# Nanobody design against a RidA family protein from Actinomycetes

Target sequence: MRGVSTVVCREQRRRYQAPGERPVERDVIFTPDAPWSPGGSSQAIAHNGLLYVSGQLPIDPATGQMLPRPLNPLFGGGDQAVSAQTRQCLNNVNAICQAAGADLSNAIKLTIYTPMLIEFAGVIDRVYRESFAYDPPARSMIGVNVLQGNALVQIDAIVALN

Starting nanobody, numbered sequentially rather than by an antibody scheme: QVQLVESGGGLVQAGGSLRLSCAASGRTDSIFATGWFRQAPGKERDIVAAINLLLNTRYYADSVKGRFTISRDNAKNTVYLQMNSLKPEDTAVYYCNAKYWEEGDDEIRESWGQGTQVTVSS

This is the structural model for those sequences.
Amino acid sequence: MRGVSTVVCREQRRRYQAPGERPVERDVIFTPDAPWSPGGSSQAIAHNGLLYVSGQLPIDPATGQMLPRPLNPLFGGGDQAVSAQTRQCLNNVNAICQAAGADLSNAIKLTIYTPMLIEFAGVIDRVYRESFAYDPPARSMIGVNVLQGNALVQIDAIVALN
Amino acid sequence: QVQLVESGGGLVQAGGSLRLSCAASGRTDSIFATGWFRQAPGKERDIVAAINLLLNTRYYADSVKGRFTISRDNAKNTVYLQMNSLKPEDTAVYYCNAKYWEEGDDEIRESWGQGTQVTVSS
């Protein structure tokens, strides 16, 4: 007589009930102070004292809109757009960290993605250095073909929880 | 272009409290981060706490978490370090640092204060 029950509830809310043993425990993090992640991913998952933050696009969480960029950022306005988008990505990561009881000063690894690395690495680095003035995390900055929504910057992070 | 003056150091018994102040003058509107460092005799100067003014984040060294609190009064251009539950190993000269951008320059500049002595007796 095997039921099926189950479903899902909640704790459901954050965990699925299924037959058999679930894998490792993890906590889903959510805040309305950061944008909803595209593609249905969680904003972050906490596990074993670490926070894994999904890649943040430069979306203003209050409006749900991507911060603007020029059509061709090499011909004017690119520095300002990249700088603003980088700050918005970092603010979004920071809001998610705060929902988990930390902040961006607890970051241990940051990965920065841009479709225009050669042209804008310096602008991105300036915002990064303002944001991590004294004790910066490990970092990668990586050139990619394209980011969702034609963003010029996306950032993910691994953050220590204490 | 940015000058810093620390104050508030002194002699205190273990378990006691002190509040350090770092008053900034000059181009204070260009400061984006301020930190407290300390140096005991024969040791390196180590970061104690910092505040980032752009992200409003606060960093604490593990040895002071839960005992020290950094804060800022923007109207007075002053950053404070409240030190509670002081221990003899907190004895050091405490220095304030500020980081800022110069107009038209892509280099971070920094300024240091003169230091203030904190001595914690057992």
């Amino acid at each position: 007589m095997r039921g099926v029950s189950t479903v899902v509830c909640r704790e459901q809310r954050r965990r699925y009930q299924a037959p058999g043993e679930r894998p490792v425990e993890r906590d889903v993090i959510f805040t309305p102070d950061a944008p909803w992640s595209p593609g249905g991913s969680s904003q972050a998952i906490a596990h074993n004292g670490l926070l894994y933050v999904s890649g943040q696009l430069p979306i203003d969480p209050a409006t749900g809109q991507m911060l603007p960029r020029p059509l061709n950022p090499l011909f004017g306005g690119g520095d300002q757009a990249v700088s603003a988008q980088t700050r918005q990505c970092l603010n979004n990561v920071n809001a998610i960290c705060q929902a988990a009881g930390a902040d961006l000063s607890n970051a241990i690894k940051l990965t920065i993605y841009t479709p225009m690395l050669i042209e804008f690495a310096g602008v991105i680095d300036r915002v990064y250095r303002e944001s991590f003035a004294y004790d910066p995390p490990a970092r990668s900055m990586i050139g990619v073909n394209v980011l969702q929504g034609n963003a010029l910057v996306q950032i993910d992070a691994i953050v220590a929880l204490n | 272009q940015v000058q810093l003056v620390e104050s508030g150091g002194g002699l205190v018994q273990a378990g006691g409290s002190l509040r350090l102040s770092c008053a900034a003058s000059g181009r204070t509107d260009s400061i984006f981060a301020t930190g407290w460092f300390r140096q005991a005799p024969g040791k390196e100067r180590d970061i104690v706490a910092a505040i980032n003014l752009l992200l409003n984040t606060r960093y604490y060294a593990d040895s002071v978490k839960g005992r020290f609190t950094i804060s800022r009064d923007n109207a007075k251009n002053t950053v404070y370090l409240q030190m509670n539950s002081l221990k003899p190993e907190d004895t050091a000269v405490y220095y304030c640092n500020a980081k800022y951008w110069e107009e038209g320059d892509d280099e971070i500049r920094e300024s240091w204060g003169q230091g203030t002595q904190v001595t914690v007796s057992s």

All structures and binding outcomes described here came from computation, and none was measured.

Candidate 1. The nanobody's alanine 33, in CDR1, was changed to isoleucine. The alanine had rested against the target's Tyr134. The result was a large predicted loss, and the complex could not be modelled reliably. Several nanobody residues surrounded that tyrosine, probably leaving too little room for a branched side chain.

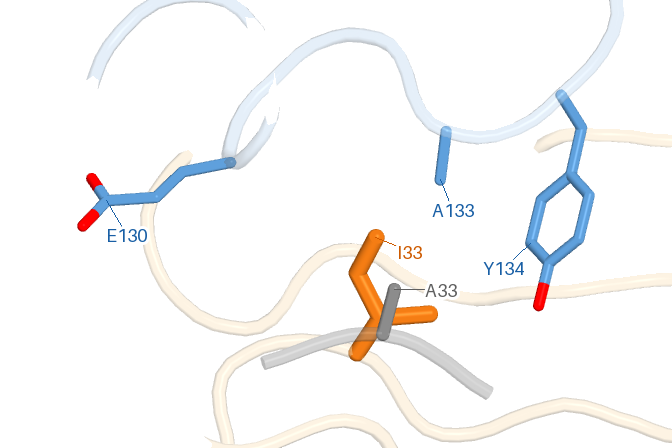
Alanine 33 to isoleucine near target Glu130, Ala133 and Tyr134, with the old side chain gray, the new one orange and target residues blue. In every panel, a dashed line is a polar contact in that particular model; some don't hold up in repeat predictions, and the text doesn't count them.

Candidate 2. In CDR2, threonine 57, which lay against the target's Asp103, was mutated to lysine. This candidate was predicted to bind far more weakly, with no dependable binding geometry. Although lysine could in principle pair with aspartate, its length may have been a poor fit here.

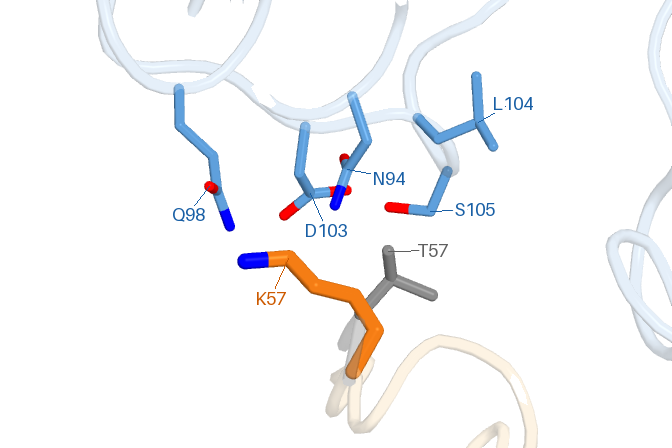
Threonine 57 to lysine, with target Asn94, Gln98, Asp103, Leu104 and Ser105.

Candidate 3. Three mutations came together: phenylalanine 32 to valine and threonine 34 to aspartate in CDR1, and leucine 55 to proline in CDR2. On the target, Phe32 had touched Glu130 and Ala133, and Thr34 had grazed Tyr134. Leu55 had met Leu90, Asn91 and Ser131, with a backbone hydrogen bond to Asn94. Predicted affinity was essentially unchanged, and the baseline, the best design so far, stayed. Val32 kept only Glu130, while Pro55 lay against Asn94, Leu104 and Ser131. Nanobody residues 52, 54 and 56 gained hydrogen bonds, perhaps offsetting those lost at 55 and 99.

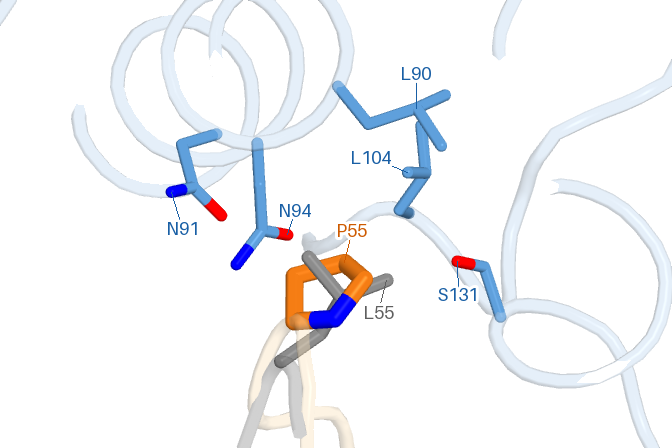
Leucine 55 to proline, with target Leu90, Asn91, Asn94, Leu104 and Ser131.

Candidate 4. Alanine 33 became tryptophan, glycine 35 became methionine and, in CDR3, asparagine 97 became tyrosine. All three had engaged the target's Tyr134: Ala33 by close contact, Gly35 by a backbone hydrogen bond, and Asn97 by both contact and hydrogen bonds. The combination was expected to reduce affinity sharply and gave no credible complex. The added bulk plausibly filled the tyrosine's pocket, though no single mutation could be blamed.

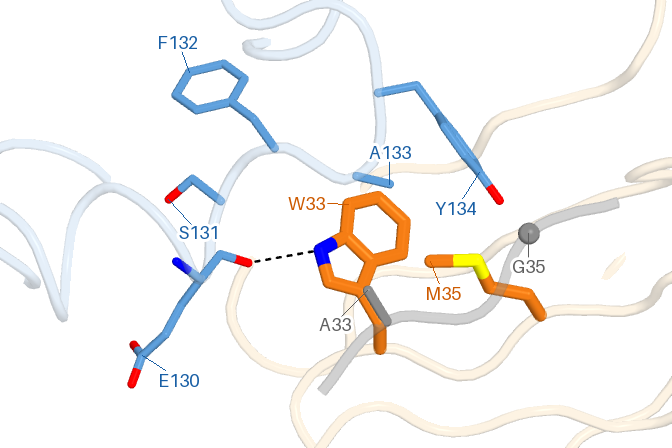
Alanine 33 to tryptophan and glycine 35 to methionine, with target residues Glu130 through Tyr134.

Candidate 5. Tyrosine 59 in CDR2, only marginally in contact with the target's Ser105 and Asp135, was changed to phenylalanine. The score was about level, and the baseline was retained. Phenylalanine made the same faint contacts, suggesting that the hydroxyl contributed little.

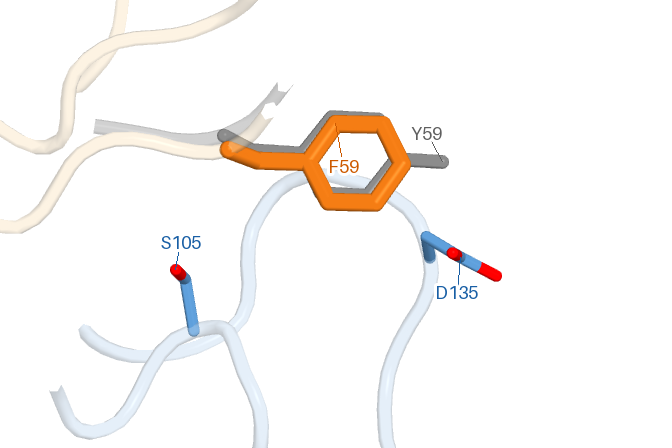
Tyrosine 59 to phenylalanine, with target Ser105 and Asp135.

Candidate 6. Leucine 54 in CDR2, which had touched only the target's Glu130, was mutated to tryptophan. The candidate was predicted to bind more tightly and became the baseline. Trp54 spread over target Arg87, Leu90, Glu130 and Ser131. The neighboring Leu55 traded Ser131 for contact with Asn94 and Leu104, and the nanobody's Trp101 reached target Arg129. The broad indole ring probably helped by covering helical surface that leucine could not span.

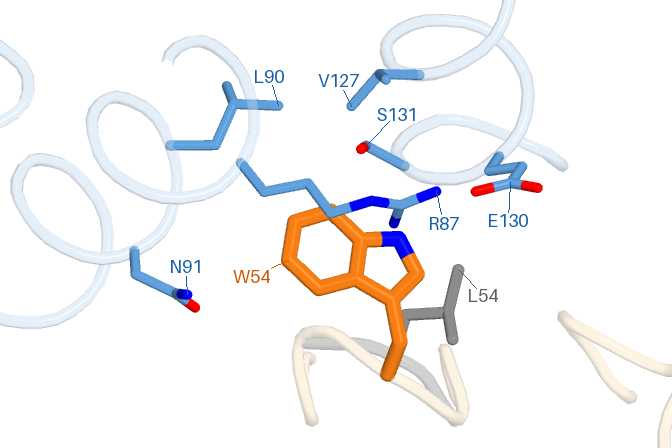
Leucine 54 to tryptophan, with target Arg87, Leu90, Asn91, Val127, Glu130 and Ser131.

Candidate 7. This candidate combined threonine 34 to valine, asparagine 56 to lysine and aspartate 105 to lysine, one in each CDR. The old residues had only brushed the target, at Tyr134, at Gln98 and Asp103, and at Arg126, respectively. The outcome was a predicted gain, and all three mutations were carried forward. The new side chains remained peripheral, and the nanobody's Asp106 lost a backbone hydrogen bond to target Arg129. The contacts did not explain the gain, and no mutation could be credited individually.

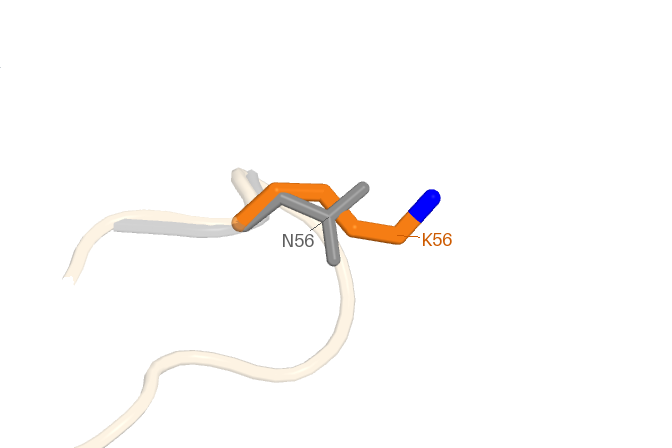
Asparagine 56 to lysine, with no target residue near enough to be drawn.

Candidate 8. Phenylalanine 32 was changed to isoleucine, leucine 55 to tyrosine and asparagine 97 to lysine. Phe32 had contacted the target's Glu130 and Ala133, Leu55 its Leu90, Asn91, Asn94 and Leu104, and Asn97 had hydrogen-bonded to its Tyr134. The design was far inferior by the score, and its placement on the target was uncertain. Three parts of the interface were altered at once, so the cause remained unresolved.

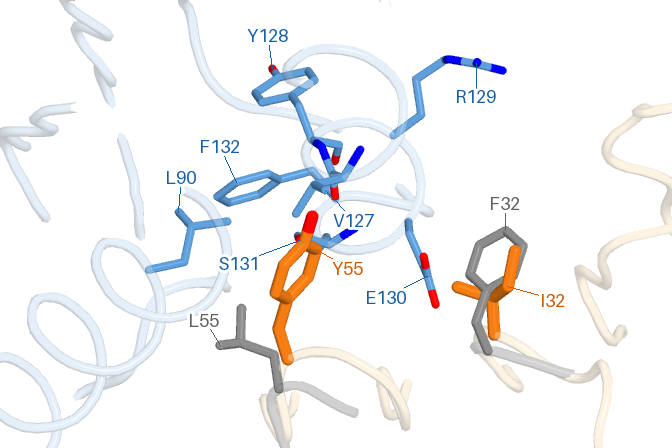
Leucine 55 to tyrosine and phenylalanine 32 to isoleucine, overlaid on the baseline pose, with target Leu90 and Val127 through Phe132.

Candidate 9. Phenylalanine 32, lying against the target's Glu130 and Ala133, was mutated to glutamine. A large predicted loss followed, with no trustworthy model of the complex. A polar amide was probably a poor substitute for the ring's nonpolar surface.

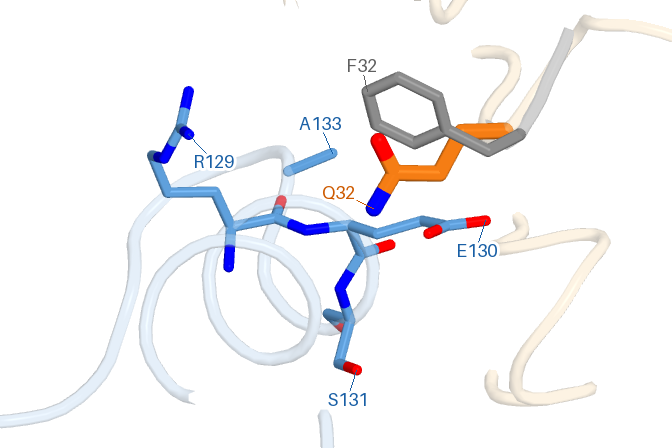
Phenylalanine 32 to glutamine, overlaid on the baseline pose, with target Arg129, Glu130, Ser131 and Ala133.

Candidate 10. The same phenylalanine 32, with its contacts to target Glu130 and Ala133, was changed to arginine. This was expected to reduce affinity, though less severely than glutamine. Arg32 formed a salt bridge with Glu130 but no longer touched Ala133, and the nanobody's Lys99 lost its hydrogen bond to the Ala133 backbone. Valine had shed the same contacts in candidate 3 without a net predicted cost, albeit alongside other mutations, so nonpolar character may have mattered most.

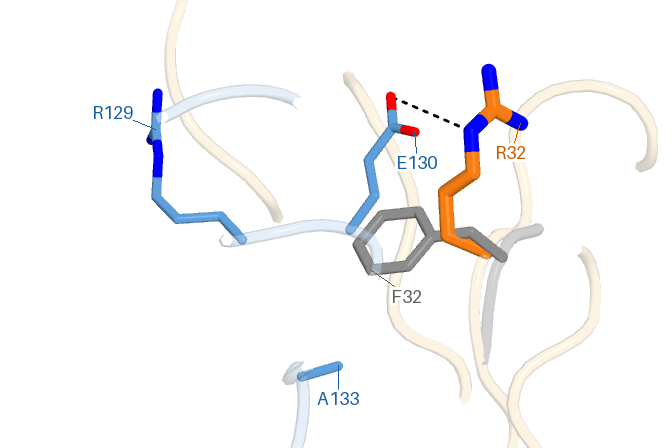
Phenylalanine 32 to arginine, with target Arg129, Glu130 and Ala133.

Candidate 11. Within CDR2, alanine 50 became tryptophan, asparagine 52 became serine and lysine 56 became serine. Ala50 had touched the target's Tyr134, Asn52 had hydrogen-bonded to the backbone of Glu130 and Ser131, and Lys56 had skirted Gln98 and Asp103. Predicted binding hardly moved, and the baseline stood. Trp50 added contacts with target Ser105 and Phe132, Ser52 kept only the Glu130 bond, and Ser56 made no lasting contact. Trp54 exchanged Ser131 for Asn91, and Leu55 let go of Asn94. Gains and losses may have cancelled.

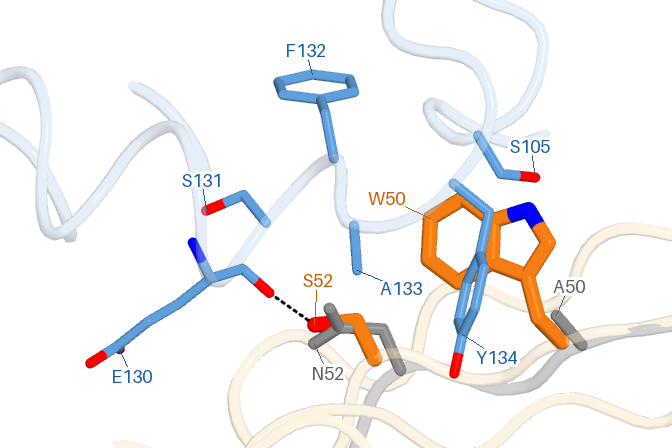
Alanine 50 to tryptophan and asparagine 52 to serine, with target Ser105 and Glu130 through Tyr134.

Candidate 12. Threonine 57, by then against the target's Asp103 and Leu104, was mutated to tryptophan. The nanobody was predicted to bind much more weakly. Trp57 kept both contacts, added target Ser105 and hydrogen-bonded to the Ser131 backbone. However, Trp54 lost its own hydrogen bond to Ser131, which the baseline had, and picked up Val127. Together with the lysine result, this suggested that large side chains at 57 disturbed the seating of CDR2.

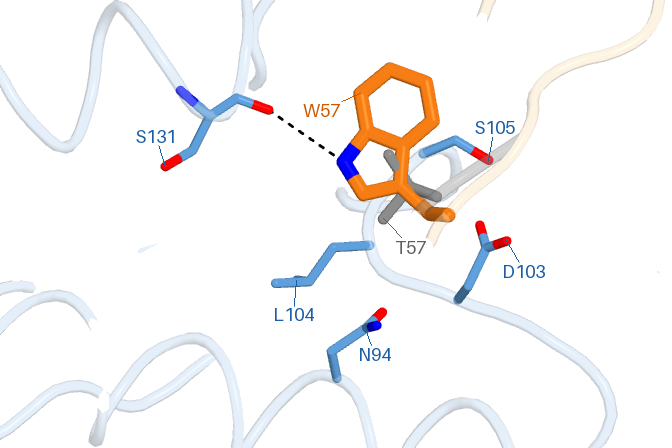
Threonine 57 to tryptophan, with target Asn94, Asp103, Leu104, Ser105 and Ser131.

Candidate 13. The mutations were glycine 35 to asparagine, leucine 55 to lysine and, in CDR3, lysine 99 to leucine. Gly35 had hydrogen-bonded to the target's Tyr134, and Leu55 had nestled among Leu90, Asn91, Asn94 and Leu104. Lys99 had touched Ala133 and Tyr134 and bonded to the Ala133 backbone. The predicted loss was large, and no convincing complex emerged. Crowding near Tyr134, a charge among the leucines or the loss of Lys99's bond could each have contributed.

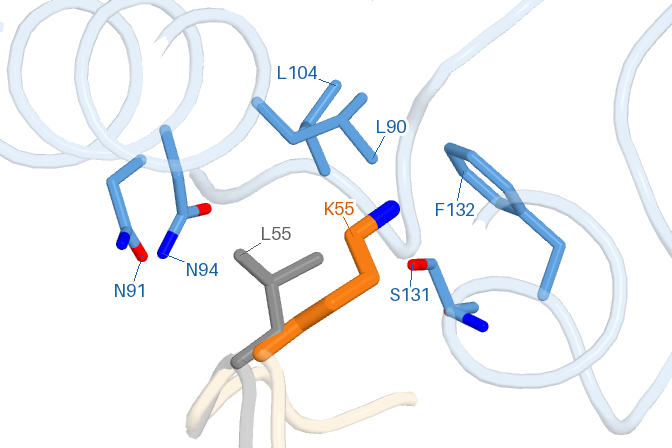
Leucine 55 to lysine, overlaid on the baseline pose, with target Leu90, Asn91, Asn94, Leu104, Ser131 and Phe132.

Candidate 14. Valine 34, which only grazed the target's Tyr134, was changed to methionine. The two designs scored about equally, so valine stayed. Met34 was just as remote, although the adjacent Gly35 lost its backbone hydrogen bond to Tyr134. Side chain 34 seemed to play little direct part in the interface.

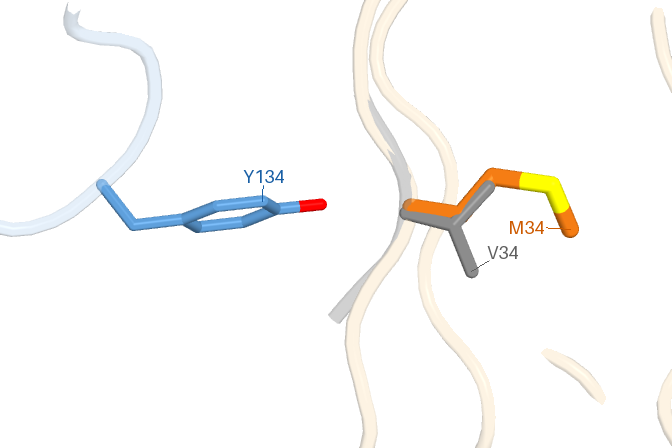
Valine 34 to methionine, with target Tyr134.

Candidate 15. Tyrosine 59, at the fringe of the target's Ser105 and Asp135, was mutated to valine. The candidate was inferior by the score. Val59 retained only the faint Ser105 contact, and the nanobody's Asn97 no longer pressed against target Tyr134. Since phenylalanine had been tolerated, the aromatic ring may have supported the surrounding structure.

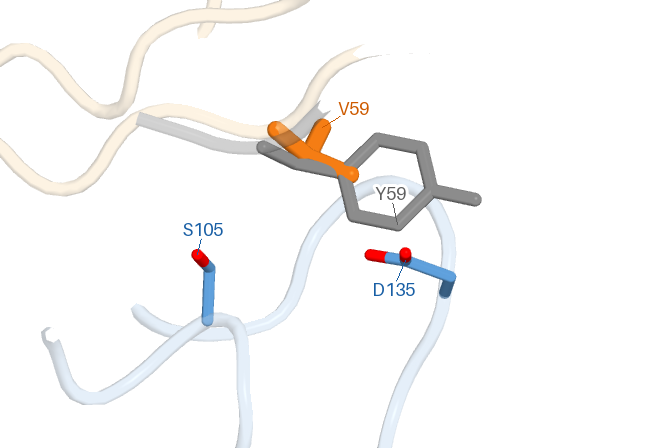
Tyrosine 59 to valine, with target Ser105 and Asp135.

Candidate 16. Leucine 55 was changed to valine. The leucine had contacted the target's Leu90, Asn91, Asn94 and Leu104, with a backbone hydrogen bond to Asn94. The mutation was expected to reduce affinity greatly. Val55 kept that bond but lay against only Leu90 and Ser131, while Trp54 lost its hold on those two residues. Proline, also small, had reached Asn94 and Leu104 in candidate 3, so covering that patch may have mattered more than size itself.

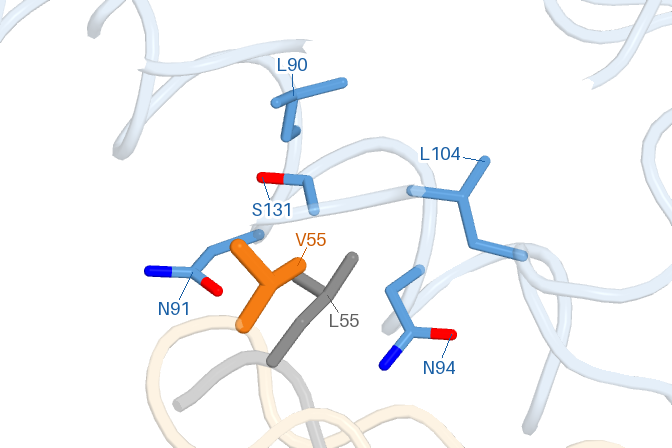
Leucine 55 to valine, with target Leu90, Asn91, Asn94, Leu104 and Ser131.

Candidate 17. Asparagine 52, hydrogen-bonded to the backbone of the target's Glu130 and Ser131, was mutated to aspartate. Binding was predicted to be far weaker, and no reliable pose was found. Aspartate probably could not donate hydrogen bonds to backbone carbonyls, and it brought negative charge near Glu130. Serine, tolerated within candidate 11, could still act as a donor.

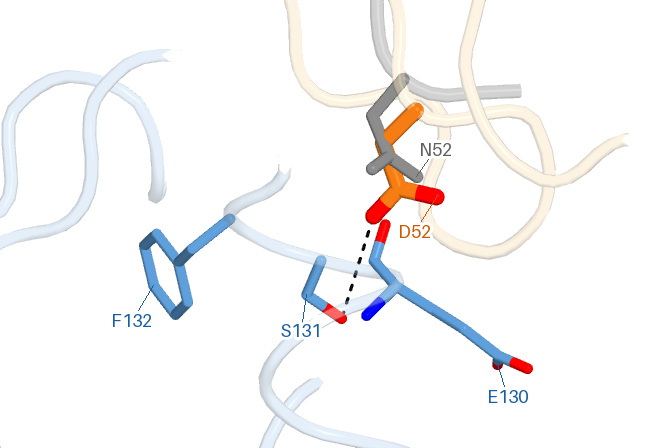
Asparagine 52 to aspartate, with target Glu130, Ser131 and Phe132.

Candidate 18. Tryptophan 101 in CDR3, lying across the target's Arg126, Arg129 and Glu130, was changed to leucine. This brought a predicted loss. Leu101 scarcely reached Glu130, while Phe32 lost contact with target Ala133 and Trp54 lost its hydrogen bond to Ser131. A broad ring was probably needed to cover these long, charged side chains.

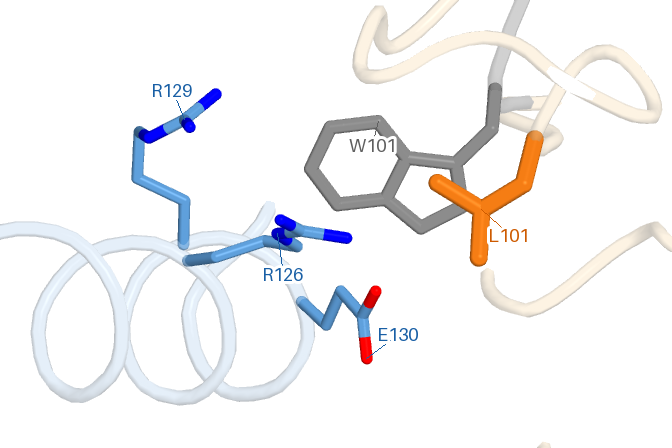
Tryptophan 101 to leucine, with target Arg126, Arg129 and Glu130.

The best design overall was candidate 7, carrying leucine 54 to tryptophan, threonine 34 to valine, asparagine 56 to lysine and aspartate 105 to lysine. It was predicted to bind more tightly than the starting nanobody, with a confidently modelled interface.

Final sequence: QVQLVESGGGLVQAGGSLRLSCAASGRTDSIFAVGWFRQAPGKERDIVAAINLWLKTRYYADSVKGRFTISRDNAKNTVYLQMNSLKPEDTAVYYCNAKYWEEGKDEIRESWGQGTQVTVSS

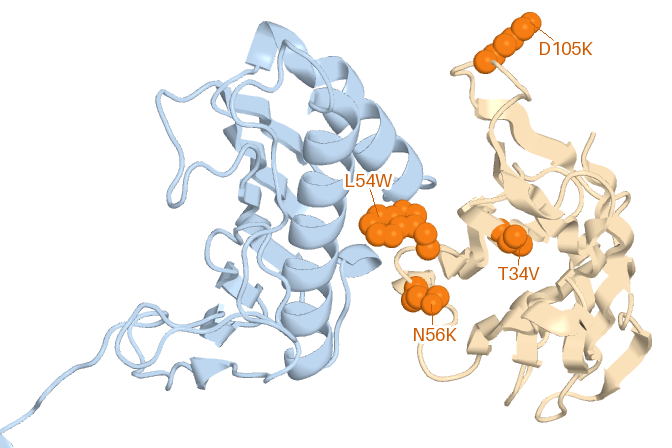
The final complex, with the target pale blue, the nanobody pale orange and the side chains that differ from the start as orange spheres.

The predictions favored a close-fitting pocket for the target's Tyr134, formed by the nanobody's Ala33, Gly35, Phe37, Ile47, Ala50, Asn97 and Lys99. A small residue at 33 appeared important, whereas 50 accepted tryptophan in one combination. Positions 35, 97 and 99 were changed only in groups, all with large predicted losses.

Along the target's helices, the predictions favored tryptophan at nanobody positions 54 and 101, leucine at 55, a nonpolar residue at 32 and a neutral hydrogen-bond donor at 52. Beside target Asp103, they preferred compact threonine at 57, and nearby an aromatic ring at 59. The nanobody's Arg58 backbone bonds to target Asp103 and Ser105, Asp106 salt bridge to Arg126 and Ile108 contact with Arg129 were present in the final design, but these positions went untested.

The predictions argued against bulk at 33 or 57, glutamine or arginine at 32, aspartate at 52, valine at 55 or 59, and leucine at 101. A new salt bridge or extra contacts brought no predicted benefit where neighboring residues lost their hold on the target.